Fitting a minibinder to a ribosomal subunit interface protein

A lysine sits just after a proline in a short loop, its positive charge standing out at a site rich in acidic side chains. Nearby strands carry several glutamates, an aspartate and a small nonpolar patch. This surface belongs to our target, a ribosomal subunit interface protein from an unclassified member of the Parcubacteria group.

Target sequence: MVIKLKGTQLELTPAIEQYVRQKLDSVRRLIVRIDASNVAEADVEIERTTRHHRRGLVYRAEINLALPKELLRAEALSEDIRLAVNEATEELRRQIKKYKAKLETQFRQARKINT

Starting minibinder, 63 residues long: SELEQMERNARGQLKYVQELARNLAKFEAFGRVSPRTIEGFRQLLESKKRQYAEMVRAYEAAQ

Here is the predicted structure of the unmutated complex.
């Protein structure tokens, strides 16, 4: 899995970059079997928003995961960069689990055994 | 029954190939996926097309 990481209206510290890569490693492990050729891409953006009408929710994390058969997108807003990344990652993991369950159902239907 | 399983596997592989091709077209239109990743998806699609061709040949040889 290739990871692209971008900060918008903020500088990403090495500590934040490491945190993002650690969180996305949990995603990589979850998709190993559905991305056996290792061609998936995660496009991560962390943004400091300028919307003054929403105090406290100044950071947005967005993850776009390009899989061979699906594009998954998750996002989260938080007062803290790491919390935003964590929430977006957990949402993405929920979507991956749902997608894997859908694939398993399709494979079972396509591979019924005759007797 | 073995022939029927081979046929179902080939049909499943064809559906998978068609889904890969459709999704690749979506990624090309999306414009936010790197050229390297697009090429990786294209190579995967071609590999799966070859696998499908092999499955069809095996099925036909077993009839």
């Amino acid at each position: 899995m290739v990871i692209k990481l971008k900060g918008t209206q903020l500088e990403l510290t090495p500590a934040i970059e490491q945190y993002v890569r650690q969180k996305l490693d949990s995603v990589r492990r979850l998709i190993v079997r559905i991305d056996a050729s290792n061609v998936a891409e995660a496009d991560v953006e962390i943004e400091r928003t300028t919307r003054h009408h929403r105090r406290g929710l100044v950071y947005r994390a967005e993850i776009n995961l390009a899989l061979p058969k699906e594009l998954l997108r998750a996002e989260a807003l938080s007062e803290d960069i790491r919390l935003a990344v964590n929430e977006a990652t957990e949402e993405l993991r929920r979507q991956i689990k749902k997608y894997k369950a859908k694939l398993e159902t399709q494979f079972r239907q396509a591979r019924k055994i005759n007797t | 029954s073995e022939l029927e399983q081979m046929e179902r596997n080939a049909r499943g592989q064809l559906k998978y190939v068609q889904e890969l091709a459709r999704n690749l077209a979506k990624f090309e239109a999306f414009g936010r996926v790197s050229p390297r990743t697009i090429e990786g998806f294209r190579q995967l699609l071609e590999s799966k097309k070859r696998q499908y061709a092999e499955m069809v040949r095996a099925y036909e040889a077993a009839q």

Every structure and outcome here is a computer prediction, and none has been measured. Each variant is made from the best design so far, called the template, and compared with it. At the start, the model cannot place the binder on the target with confidence.

1. Changing tyrosine 16 to lysine, in the binder's first helix, gives a variant that scores below the template. A flexible, positive side chain replaces an aromatic ring, but neither design has a reliable pose, so contacts cannot explain the drop.

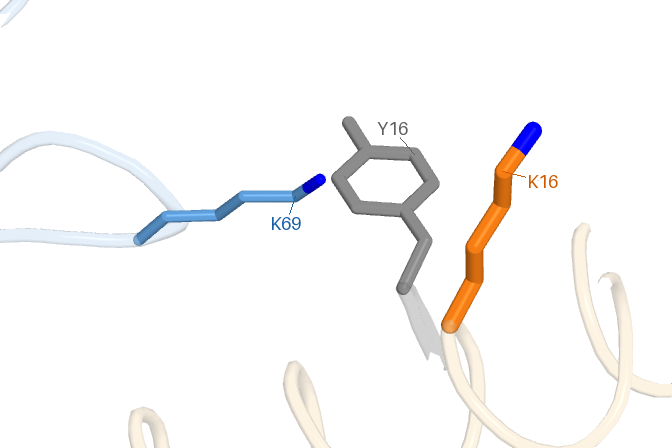
Tyrosine 16 to lysine, with the old side chain in gray, the new one in orange and the target's Lys69 in blue. In every panel, a dashed line is a polar contact in that particular model; the text goes by what most predictions agree on, which may be fewer bonds.

2. With alanine 25 changed to glutamate, the variant scores about level with the template. The added negative charge on the first helix leaves the binder's placement just as uncertain, and the alanine stays.

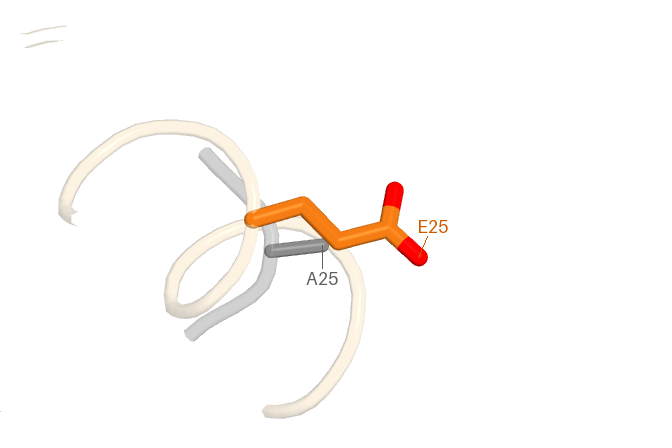
Alanine 25 to glutamate, with no target residue near enough to draw.

3. Phenylalanine 27 to leucine, also in the first helix, scores far above the template and is carried forward. A definite pose emerges, with binder Leu27 resting against the target's Ala66 and Leu71. Leucine is still hydrophobic but smaller, and it may fit this patch where a rigid ring cannot, though there is no dependable earlier pose to compare.

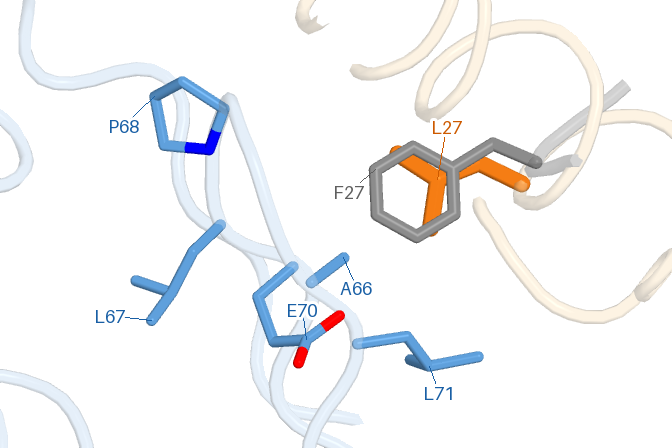
Phenylalanine 27 to leucine, beside target Ala66, Leu67, Pro68, Glu70 and Leu71.

4. Tyrosine 16 to histidine scores above the template, and this variant takes its place. The tyrosine simply lies against target Lys69, whereas histidine keeps that contact and adds a hydrogen bond, which an unprotonated ring nitrogen is well suited to accept. Binder Leu20 also comes into contact with Lys69, so the gain plausibly reflects a closer fit around the lysine.

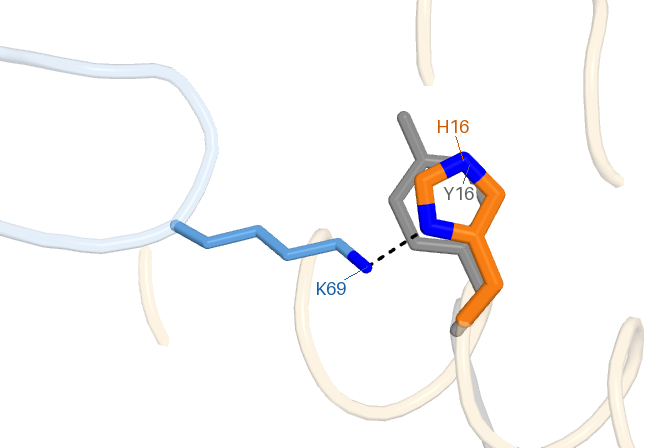
Tyrosine 16 to histidine, next to target Lys69.

5. Together, glutamate 19 to tyrosine and arginine 32 to tyrosine score far below the template. Before the change, Glu19 in the binder's first helix forms a salt bridge with target Lys69. Arg32, in the binder's loop, pairs with target Asp43 and Glu62 while its backbone hydrogen bonds to Lys4. Tyrosine supplies neither charge, and the pose becomes uncertain, but the loss cannot be divided between the changes.

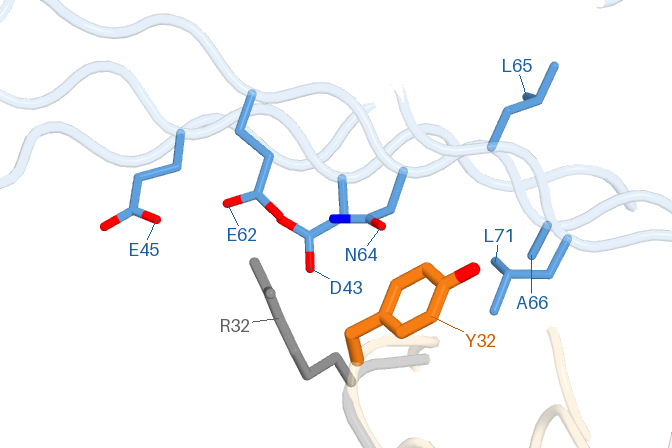
Arginine 32 to tyrosine, overlaid on the template's pose near target Asp43, Glu45, Glu62 and Asn64.

6. On its own, arginine 32 to glutamine scores far below the template. Glutamine is polar but neutral, so it cannot form salt bridges with target Asp43 and Glu62. The model no longer finds a convincing placement, which suggests that the arginine's charge and reach help anchor the binder's loop to these acidic strands.

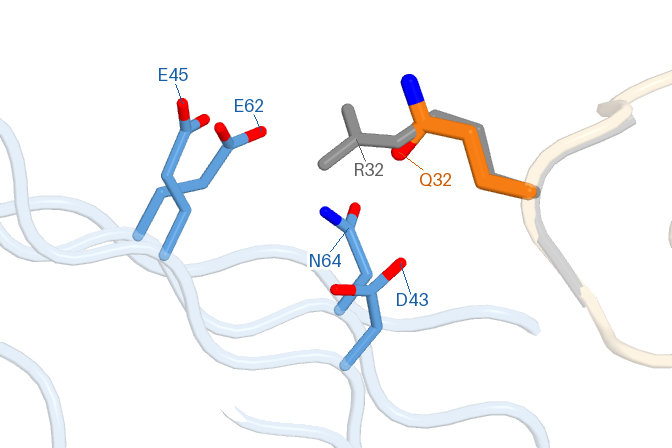
Arginine 32 to glutamine, overlaid on the template's pose with target Asp43, Glu45, Glu62 and Asn64.

7. When asparagine 23 changes to phenylalanine, the design scores far below the template. From the first helix, binder Asn23 nestles against the target's loop and hydrogen bonds to the backbone of Leu67, Pro68 and Glu70. A phenyl ring is bulkier and cannot make those bonds, a likely reason that the variant has no settled pose.

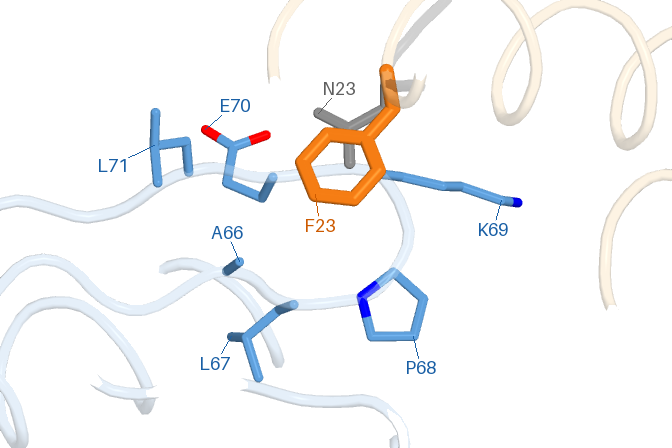
Asparagine 23 to phenylalanine, alongside the target stretch from Ala66 to Leu71.

8. Phenylalanine 30 to leucine scores below the template. Near the end of the binder's first helix, the ring covers target Asn64 and Leu71, while leucine only grazes Leu71. Its neighbours suffer too: binder Asn23 loses its hydrogen bond to the Glu70 backbone, and binder Lys26 loses its contacts with Glu70 and Leu71. The ring seems to help seat this whole stretch of helix.

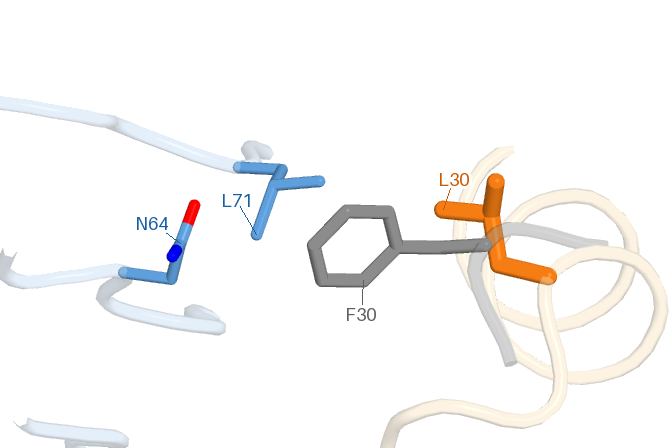
Phenylalanine 30 to leucine, with target Asn64 and Leu71.

9. The variant with lysine 26 changed to tyrosine scores far below the template. Lys26, on the binder's first helix, forms a salt bridge with target Glu70 and leans on Leu71. A hydrocarbon stem with a charged tip suits such a pair of neighbours, and losing that combination may be why no reliable pose remains.

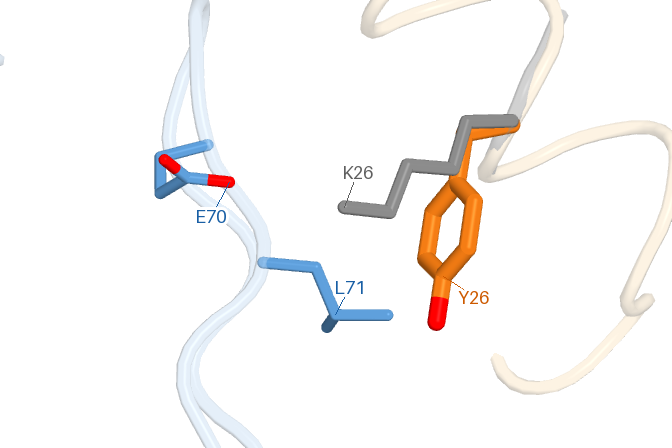
Lysine 26 to tyrosine, overlaid on the template's pose beside target Glu70 and Leu71.

10. In the binder's second helix, phenylalanine 41 to tryptophan scores far below the template. The phenylalanine occupies a nonpolar surface formed by target Val39, Ala66, Leu67 and Pro68. With tryptophan the placement turns doubtful, probably because the larger ring system needs more room than this spot offers.

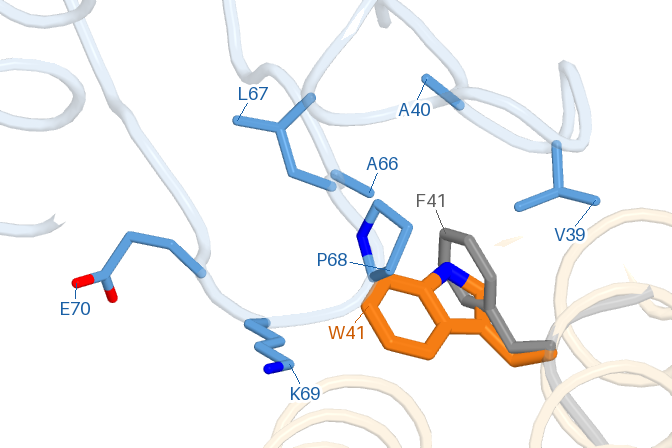
Phenylalanine 41 to tryptophan, overlaid on the template's pose near target Val39, Ala66, Leu67 and Pro68.

11. Threonine 37 to lysine leaves the design scoring far below the template. Thr37, in the binder's second helix, touches target Glu41 and hydrogen bonds to it. Lysine might look like a natural partner for a glutamate, yet the model cannot settle on a pose. A short hydroxyl-bearing side chain may simply fit this gap better than a long, charged one.

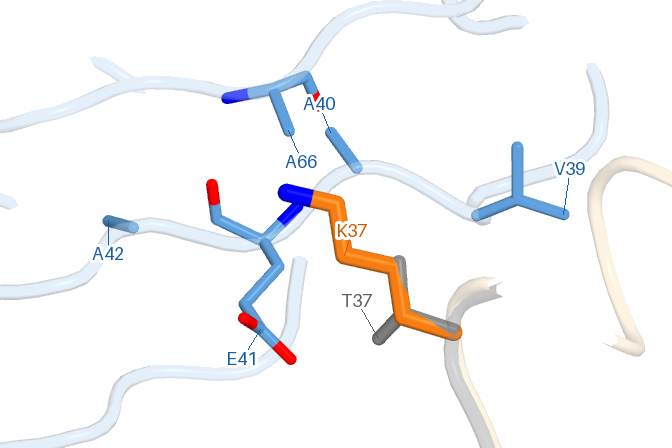
Threonine 37 to lysine, overlaid on the template's pose near target Val39, Ala40, Glu41 and Ala66.

12. Trimming leucine 20 to alanine gives a variant that scores far below the template. Binder Leu20 reaches from the first helix to target Pro68 and Lys69. Alanine's methyl group is presumably too short to cover that loop, and the binder is left without a clear position.

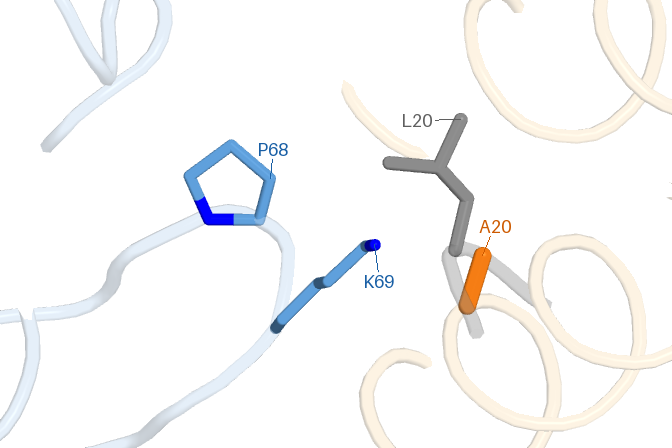
Leucine 20 to alanine, facing target Pro68 and Lys69.

13. Leucine 20 to isoleucine, combined with phenylalanine 41 to methionine, scores far above the template, and both changes are kept. Binder Ile20 contacts target Lys69 but no longer Pro68, while Met41 meets the same Val39, Ala66, Leu67 and Pro68 as the ring it replaces. The contacts alone do not explain the gain. Flexible methionine may follow the surface more closely, or isoleucine may sit better against the loop, but neither change is tested alone.

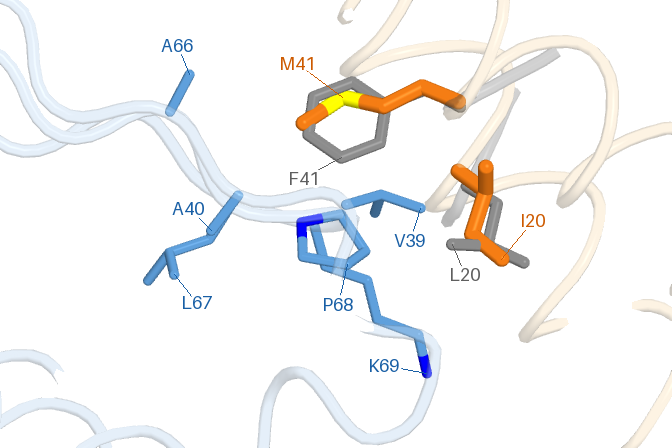
Leucine 20 to isoleucine and phenylalanine 41 to methionine, around target Val39, Ala66, Leu67, Pro68 and Lys69.

14. With phenylalanine 30 changed to tyrosine, the design scores below the template. The ring still rests on target Leu71, but a hydrogen bond to Asn64 replaces the packing against that residue. The new bond may not repay the cost of taking a hydroxyl group out of water and giving up the close contact.

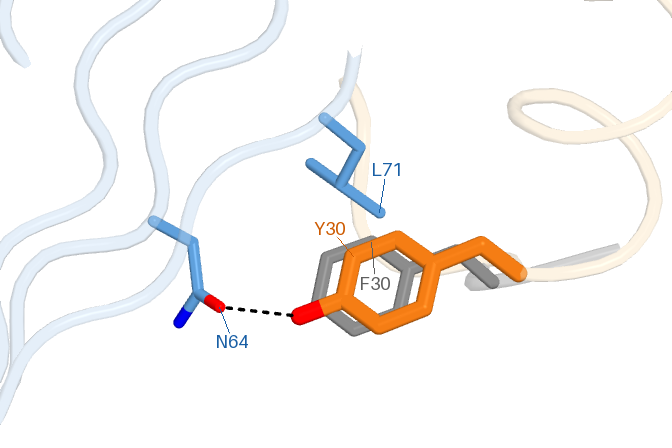
Phenylalanine 30 to tyrosine, beside target Asn64 and Leu71.

15. Pairing phenylalanine 30 to isoleucine with arginine 32 to histidine scores far below the template. Binder Ile30 only brushes target Leu71, and His32 keeps the backbone hydrogen bond to Lys4 but lacks the salt bridges to Asp43 and Glu62. The binder shifts, and its Asn23 and Lys26 lose their polar links to target Glu70. Earlier variants at these positions suggest that either change could contribute.

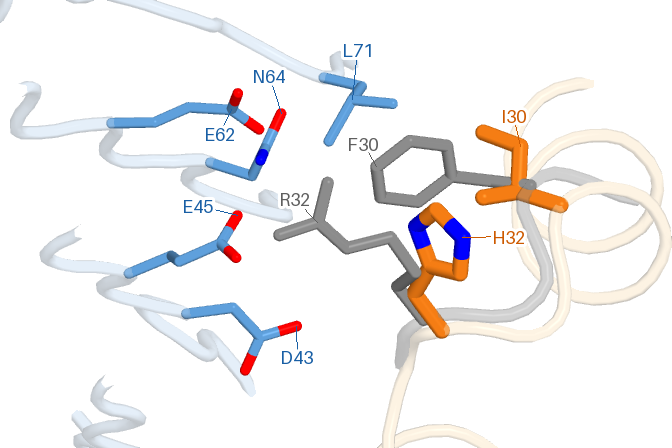
Phenylalanine 30 to isoleucine and arginine 32 to histidine, with target Asp43, Glu45, Glu62, Asn64 and Leu71.

16. A variant carrying arginine 8 to valine and methionine 41 to arginine scores far below the template. Arg8, in the binder's first helix, has no consistent contact with the target, whereas Met41 lies on the nonpolar surface around Val39 and Pro68. Putting a charge there is a likely reason the pose becomes unreliable, although valine could also weaken the helix, and the effects cannot be separated.

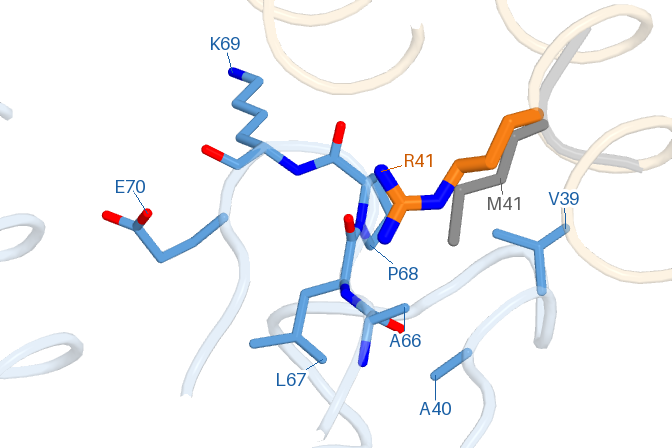
Methionine 41 to arginine, overlaid on the template's pose near target Val39, Ala66, Leu67 and Pro68.

The best design overall is variant 13, which scores far above the start and has a confidently predicted interface. It carries tyrosine 16 to histidine, leucine 20 to isoleucine, phenylalanine 27 to leucine and phenylalanine 41 to methionine.

Final sequence: SELEQMERNARGQLKHVQEIARNLAKLEAFGRVSPRTIEGMRQLLESKKRQYAEMVRAYEAAQ

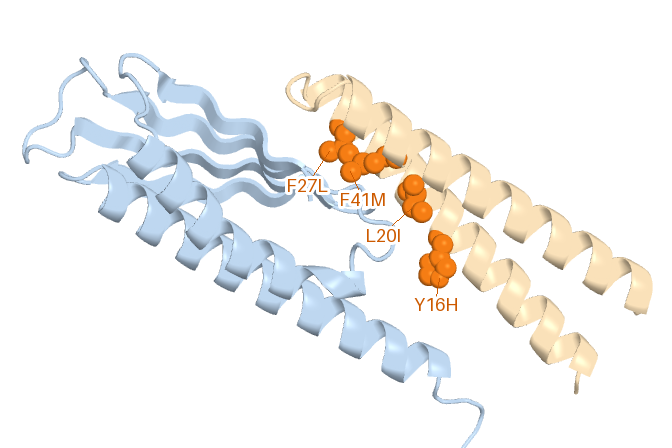
The final complex, with the target in pale blue, the binder in pale orange and the side chains that differ from the start as orange spheres.

For this target, the predictions favor a hydrophobic centre of carefully sized side chains. Binder Leu27 covers target Ala66 and Leu71, and Met41 spans Val39, Ala66, Leu67 and Pro68, with binder Val33 and Leu44 alongside. Position 30 does best with a plain aromatic ring over target Asn64 and Leu71, and position 20 with a branched nonpolar side chain against Lys69.

Around that centre, they favor matched polar partners. The binder offers His16 and Glu19 to target Lys69, the small amide of Asn23 to the nearby backbone, Lys26 to Glu70, Arg32 to Asp43 and Glu62, and Ser34 and Thr37 to Glu41. For better predicted binding, avoid neutralizing binder positions 26 or 32, shrinking 20 or 30, or adding a hydroxyl at 30. Also disfavored are phenylalanine at 23 or 27, lysine at 16 or 37, and tryptophan or, probably, a positive charge at 41.